A helical tyrosine, with a phenylalanine beside it, gives an aromatic patch to the site considered here on a TetR/AcrR family transcriptional regulator from Propionibacteriales.

Target sequence: MTTASVGRVGKPVKTPKHTRREQAAATRDRVIRAAIEVFAEAGYVGARMTDIAGRAGVAVQTVYFVFHTKGELLQACFDHAILGPDGLPPLQQPFIAEISVAESGRDALAAFVRGNTAILSRAAVIKEVAESAPHEPDAAAVVERSERRRRDGLGQVVDQIAERWGLRPGLDATDATDLLLMLSTSGPFLELRRYGWSEAKYAEWLTDTLTRELLG

Starting minibinder, 64 residues: DEELIQIAIDVFSAAHEQGLISEQELADYLREVIPKILNGEMDLDQLDARMLRAHTEGYKRAKQ

Backbone model:
């Protein structure tokens, strides 16, 4: 093969079905997947770009070319982790439609919990990696951006439930959003998992808890 | 040693090609790290940290 192309210059093309753009995207994905593993193992501060490159099977300068800082790489890992099976961001994932067609407030909360739990199963570790490096401005920025987006999204869920079925007496939408944020965040999920809870047990508990706390 | 030196050259040269560090900075970084690698005073972990610090500083400066 390598010597068969007399009069041809350069390397043989091995990927006729892939463009340069597709190759760049594949390389980016390998680096992100490797980085998720290395961050989970070593934490944000302890993660080495050379370890990530080795894990991804790329040259170290390739990692720097695709991601200019460790903070950018962490953000990319988080963004990748929150995507659904079809590459959809959270507000476009199927559970959002399930909330819209729910027949009760409890059913809406159950749909939310199914989607949230699926997101946490992929993203909670990276979120906790960022939260464990509060002295690192770039890691803190990942957390801040995540919490701002969560407040906006969960506020929409609360508003929809409040409009259609009402909240329990004495609870306004702002406080309901605060409770939803606090109860559905990554820390409790990871802690209960460490205690041996299955994701299904967590989801059932969270649905029951949210129903009582928001609906009464 | 030879692998570490090649990594340093590749990373700092790429940073220069991207406009993140000057030609003088490229030369200065290599003059700093190559002797330390050859003397056994810098291992892979130390080189990794040094390259990351230099690249991050150059990138943040370029965003200014």
């Amino acid at each position: 093969m390598t010597t068969a192309s007399v009069g041809r210059v350069g390397k043989p093309v091995k990927t006729p079905k892939h463009t340069r753009r597709e190759q760049a995207a594949a390389t980016r994905d390998r680096v992100i997947r490797a980085a998720i593993e290395v961050f989970a193992e070593a934490g944000y501060v302890g993660a080495r770009m050379t370890d990530i490159a080795g894990r991804a099977g790329v040259a170290v300068q390739t990692v720097y070319f695709v991601f200019h800082t460790k903070g950018e790489l962490l953000q990319a890992c988080f963004d990748h982790a929150i995507l659904g099976p079809d590459g959809l961001p959270p507000l476009q994932q199927p559970f959002i439609a399930e909330i819209s067609v729910a027949e009760s407030g409890r059913d809406a909360l159950a749909a939310f919990v199914r989607g949230n739990t699926a997101i946490l199963s992929r993203a909670a570790v990276i979120k906790e990696v960022a939260e464990s490096a509060p002295h690192e401005p770039d890691a803190a920025a990942v957390v801040e951006r995540s919490e701002r987006r969560r407040r906006d999204g969960l506020g929409q869920v609360v508003d929809q439930i409040a409009e259609r079925w009402g909240l329990r007496p004495g609870l306004d939408a702002t406080d309901a959003t605060d409770l939803l944020l606090m109860l559905s965040t990554s820390g409790p999920f990871l802690e209960l998992r460490r205690y041996g809870w299955s994701e299904a047990k967590y989801a059932e508990w969270l649905t029951d808890t949210l129903t009582r706390e928001l609906l009464g | 040693d030879e692998e570490l030196i090649q990594i340093a050259i590749d990373v700092f040269s790429a940073a220069h090609e991207q406009g993140l560090i000057s030609e003088q900075e490229l030369a200065d970084y290599l003059r700093e790290v190559i002797p330390k690698i050859l003397n056994g005073e810098m291992d892979l972990d130390q080189l990794d940290a040094r390259m990351l610090r230099a690249h991050t500083e150059g990138y943040k400066r370029a965003k200014q």

All structures and effects on binding described here come from computation, not from experiment. Each round mutates the incumbent, the best design so far, and is judged against it. Mutations are always in the binder.

## Round 1: L44S+L52N

Two leucines on binder helix 3 become polar. Their original contacts are unknown, because the starting design cannot be placed reliably on the target. The pair is predicted to stabilize the complex greatly, and the variant becomes the incumbent.

S44 hydrogen bonds to target R48. N52 lies against target K70 and bonds to target Y64 through both backbone and side chain. These polar contacts probably help define a binding orientation, though neither mutation can be credited alone.

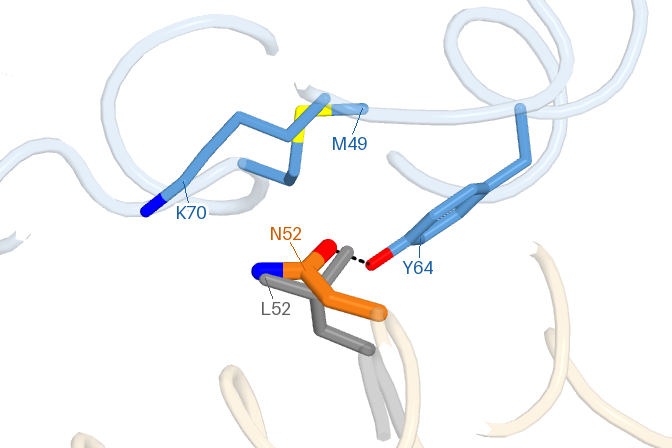
L52N beside target M49, Y64 and K70, with the old side chain gray, the new one orange and target residues blue. Throughout, dashed lines are the polar contacts of just the one model drawn; some don't hold up in repeat predictions, and the text doesn't count them.

## Round 2: D10K+N52E

D10, on helix 1, only grazes target Q61, while N52 engages target Y64 and K70. Mutating both is predicted to destabilize the complex, so the incumbent stays.

K10 rests on Q61, and E52 gains a salt bridge to K70 and a hydrogen bond to the backbone of target M49. Further bonds appear elsewhere, but binder I7, V11 and A14 lose their packing on target T50, V60 and Q61, respectively. Poorer seating of helix 1 may outweigh the polar gains.

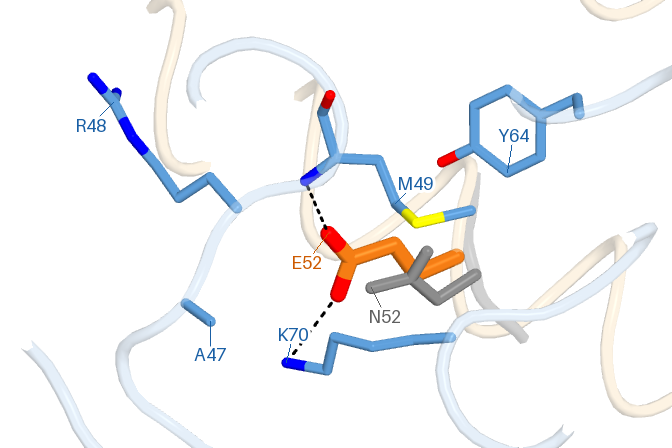
N52E with target A47, R48, M49, Y64 and K70.

## Round 3: S44L+H55W

S44, bonded to target R48, returns to leucine, and H55, which lies on target Y64, becomes tryptophan. The prediction is a more stable complex, and both mutations are carried forward.

L44 packs against target R48 and T50, and W55 spans Y64 and target H68. Binder N52 gains a bond to the backbone of target K70 and binder D10 settles on target Q61, although some packing is lost elsewhere. The larger ring plausibly covers the aromatic patch better. The serine from round 1 is evidently dispensable in this setting.

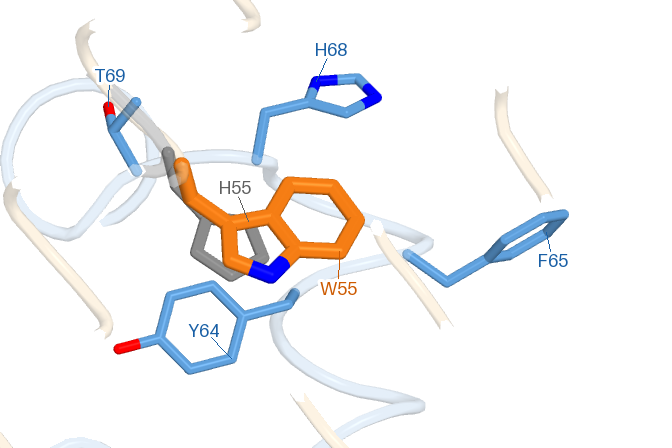
H55W with target Y64, F65, H68 and T69.

## Round 4: D1N+W55Y

D1 has no lasting contact with the target, whereas W55 covers target Y64 and H68. This combination is predicted to destabilize the complex and is dropped.

N1 remains uninvolved, and Y55 reaches Y64 but not H68. Among other shifts, binder Y59 comes away from target T69 and E72. The smaller ring at 55 is the likelier cause, as it no longer bridges the tyrosine and histidine.

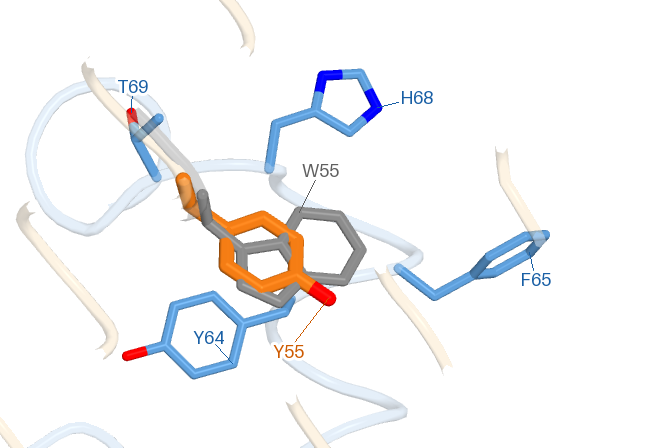
W55Y with target Y64, F65, H68 and T69.

## Round 5: L44F+N52I

L44 sits against target R48 and T50, and N52 bonds to target Y64 and the K70 backbone. Strong destabilization is predicted, leaving the incumbent in place.

The variant has no dependable binding geometry from which to read contacts. Isoleucine cannot make asparagine's side-chain hydrogen bond, and phenylalanine may be too bulky at 44; either could be responsible.

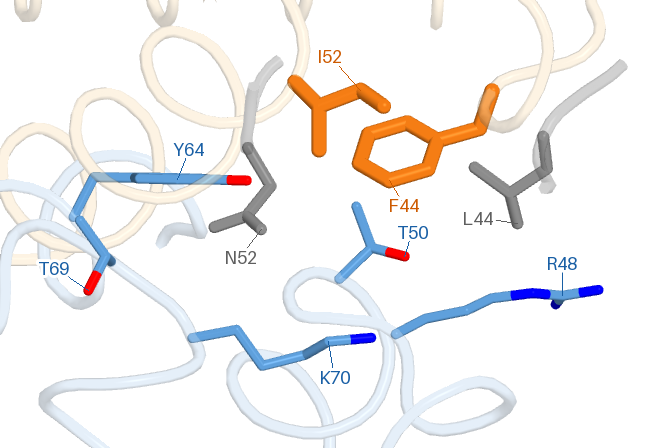
L44F+N52I laid onto the incumbent's pose, with target R48, T50, Y64, T69 and K70.

## Round 6: Y59T+K60Y

Near the end of helix 3, Y59 lies across target H68, T69 and E72, and K60 forms a salt bridge with target D138. Replacing them is predicted to destabilize the complex severely, and neither mutation is kept.

T59 only brushes the tyrosine's former partners, and Y60 finds no stable contact. The loss probably reflects the missing aromatic surface, the missing charge pair, or both.

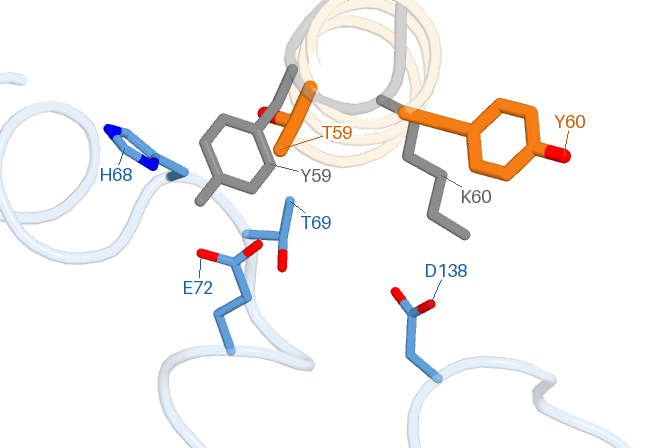
Y59T+K60Y with target H68, T69, E72 and D138.

## Round 7: D10N+S13T

On helix 1, D10 rests against target Q61, while S13 has no persistent partner. The two conservative mutations are predicted to destabilize the complex greatly, and the incumbent stands.

N10 still touches Q61 and T13 still makes no steady contact, so the contacts do not explain the result. Loss of the negative charge, or threonine's poorer fit to a helix, might contribute.

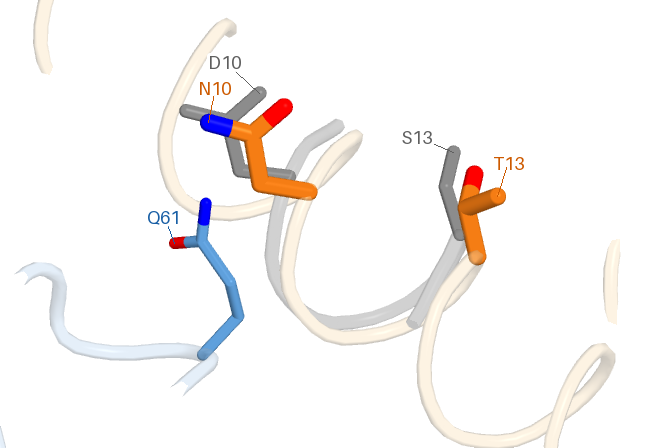
D10N+S13T with target Q61.

## Round 8: V11Y+Y59K

V11 nestles among target V60, Q61 and Y64, and Y59 covers target H68, T69 and E72. A much less stable complex is predicted, and the variant is set aside.

No reliable placement emerges. Tyrosine may overfill the space that valine occupies, while lysine, though it could in principle pair with E72, lacks the flat ring at 59.

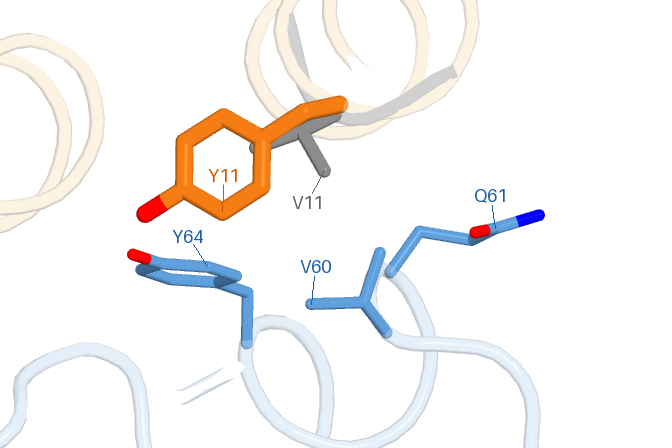
V11Y laid onto the incumbent's pose, with target V60, Q61 and Y64.

## Round 9: D10Y+D48Q

D10 contacts target Q61. D48 packs against target R48 and M49 and hydrogen bonds to the backbone of M49 and T50. The mutations are predicted to destabilize the complex sharply and are discarded.

The binder's position becomes uncertain. Aspartate is well suited to accepting bonds from exposed backbone amides at the start of a helix, where M49 and T50 sit, and the longer, neutral glutamine may fail to do so. Tyrosine at 10 could also be at fault.

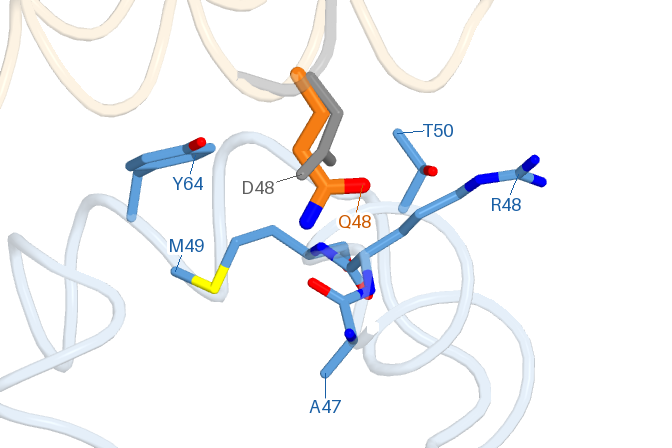
D48Q laid onto the incumbent's pose, with target A47, R48, M49, T50 and Y64.

## Round 10: D48S+K63E

D48, bonded to the target backbone at M49 and T50, is shortened, and K63, which just skims target E72, has its charge reversed. The predicted destabilization is large, and the incumbent is retained.

Again the model settles on no trustworthy arrangement. Serine may be too short to replace the carboxylate, and E63 may repel E72. Rounds 9 and 10 both point toward aspartate at 48, although neither isolates it.

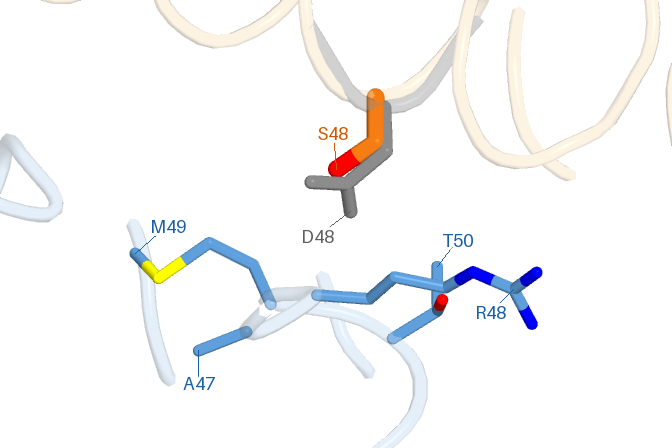
D48S laid onto the incumbent's pose, with target A47, R48, M49 and T50.

## Round 11: D45S+G58A

D45 forms a salt bridge with target R48, and G58 lies in helix 3 without a regular target contact. Together the mutations are predicted to stabilize the complex, giving a new incumbent.

S45 keeps a hydrogen bond to R48, and A58 stays clear of the target. Trading a salt bridge for a hydrogen bond does not obviously explain a gain. Alanine favors helices more than glycine does and may steady the segment carrying binder W55 and Y59, but its effect is not separated from that of S45.

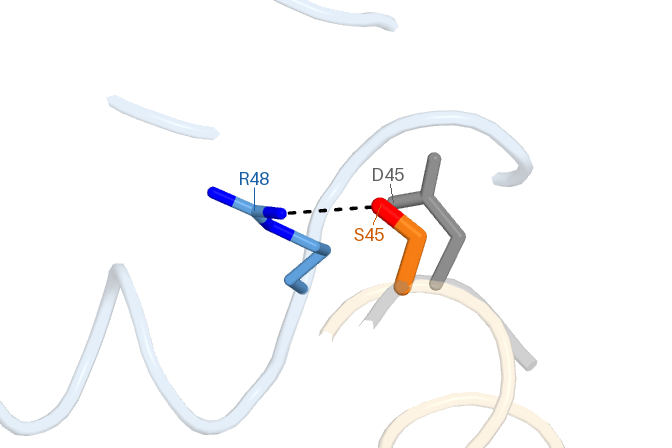
D45S with target R48.

## Round 12: D10Y+N52F

Aromatic rings replace D10, which touches target Q61, and N52, which bonds to target Y64 and the K70 backbone. This is predicted to destabilize the complex greatly, so the incumbent is unchanged.

The variant cannot be positioned with confidence. The same holds for every design with leucine, isoleucine or phenylalanine at 52, suggesting that this spot prefers a polar side chain. However, D10Y also accompanies the loss in round 9 and may share the blame.

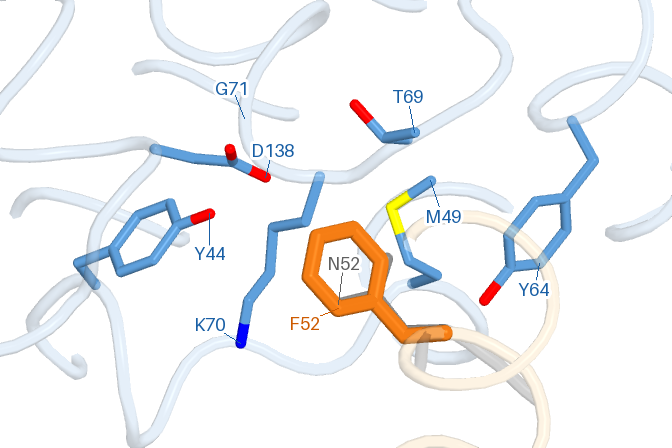
N52F laid onto the incumbent's pose, with target Y44, M49, Y64, T69, K70, G71 and D138.

## Round 13: S13T+N52S

S13 has no steady partner, and N52 links to target Y64 and the K70 backbone. Predicted stability is essentially unchanged, and the incumbent is kept.

T13 adds no contact. S52 retains the bond from its own backbone to Y64 but lacks the one to K70. Binder D48 gains packing on target T50, while binder S45 loses its bond to target R48. A small polar residue thus seems sufficient at 52, even without the K70 bond. Tolerance of S13T here also makes D10N the likelier cause in round 7.

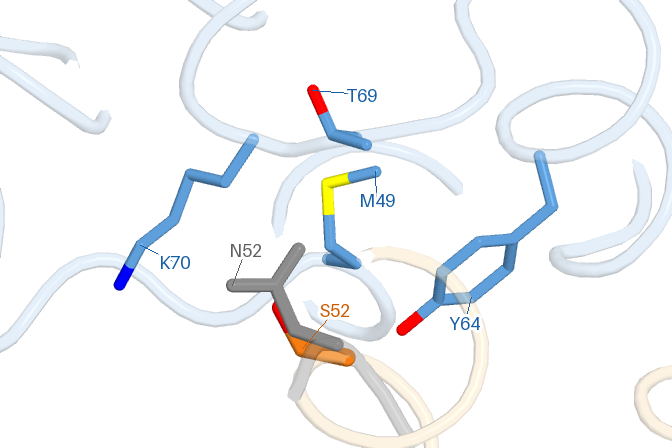
N52S with target M49, Y64, T69 and K70.

## Round 14: Q18Y+W55F

Q18 lies against target F65 and hydrogen bonds to its backbone, while W55 spans target Y64 and H68. The complex is predicted to be far less stable, and both mutations are rejected.

Y18 touches F65 without the bond, and F55 reaches only Y64. Binder D10, T56 and Y59 lose packing on target Q61, T69 and E72, respectively. As in round 4, a smaller ring at 55 coincides with looser contact further along helix 3, which suggests that tryptophan's breadth matters.

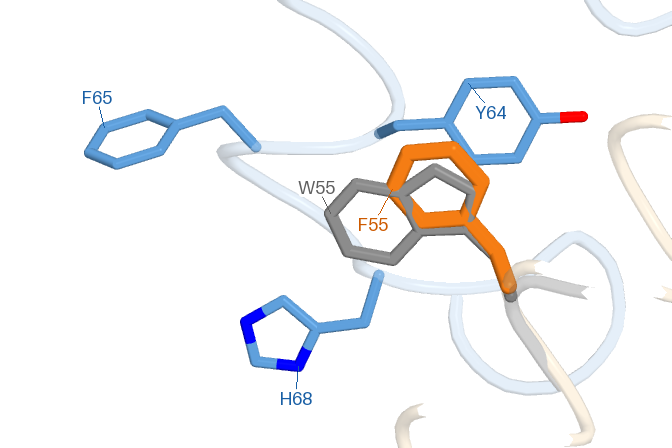
W55F with target Y64, F65 and H68.

## Round 15: A14M+Q18L

A14 scarcely reaches target Q61, and Q18 both touches and bonds to target F65. The pair is predicted neither to stabilize nor to destabilize the complex appreciably, and is not adopted.

M14 packs against Q61 and F65, and L18 stays on F65 without a hydrogen bond. Added nonpolar contact may offset the lost bond, or that bond may simply contribute little.

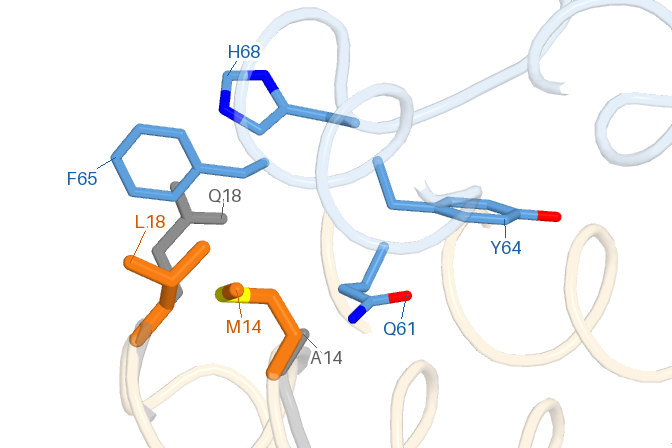
A14M+Q18L with target Q61, Y64, F65 and H68.

## The final design and what the target favors

The best design overall is the incumbent from round 11, predicted to form a far more stable complex than the start, with a confidently modelled interface. It carries D45S+L52N+H55W+G58A, position 44 having returned to leucine.

Final sequence: DEELIQIAIDVFSAAHEQGLISEQELADYLREVIPKILNGEMDLSQLDARMNRAWTEAYKRAKQ

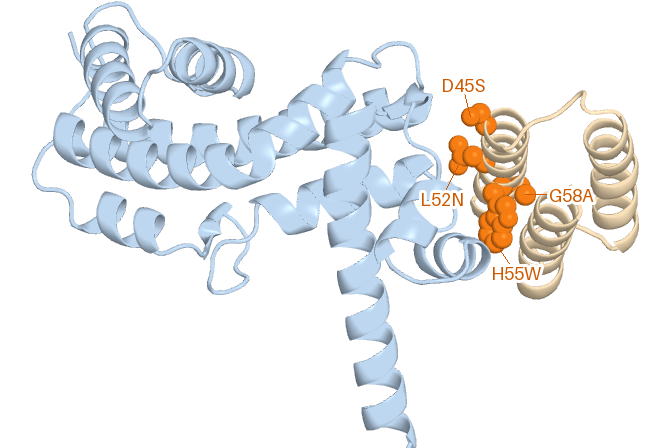
The final complex, with the target pale blue, the binder pale orange and side chains that differ from the start as orange spheres.

The predictions favor an interface carried mainly by binder helix 3, although paired mutations make each single-position preference an inference. At one end, L44 and S45 meet target R48, and an aspartate at 48 bonds to the target backbone at M49 and T50. In the middle, position 52 favors a small, neutral, polar residue, asparagine or serine, and position 55 a tryptophan spanning target Y64 and H68. Beyond these, T56 rests on target T69, a tyrosine at 59 covers target H68, T69 and E72, and a lysine at 60 pairs with target D138. Alanine at 58 may support the helix.

On helix 1, the predictions favor aspartate at 10 beside target Q61, a compact valine at 11 against target V60, Q61 and Y64, and contact with target F65 from glutamine at 18, or from leucine there alongside methionine at 14. They argue against hydrophobic residues at 52, smaller rings at 55, replacement of the aspartates at 10 and 48, and loss of the ring and charge at 59 and 60. Bulky aromatics at 11 and 44 are also suspect, as are new charge pairs that come at the expense of helix 1 packing.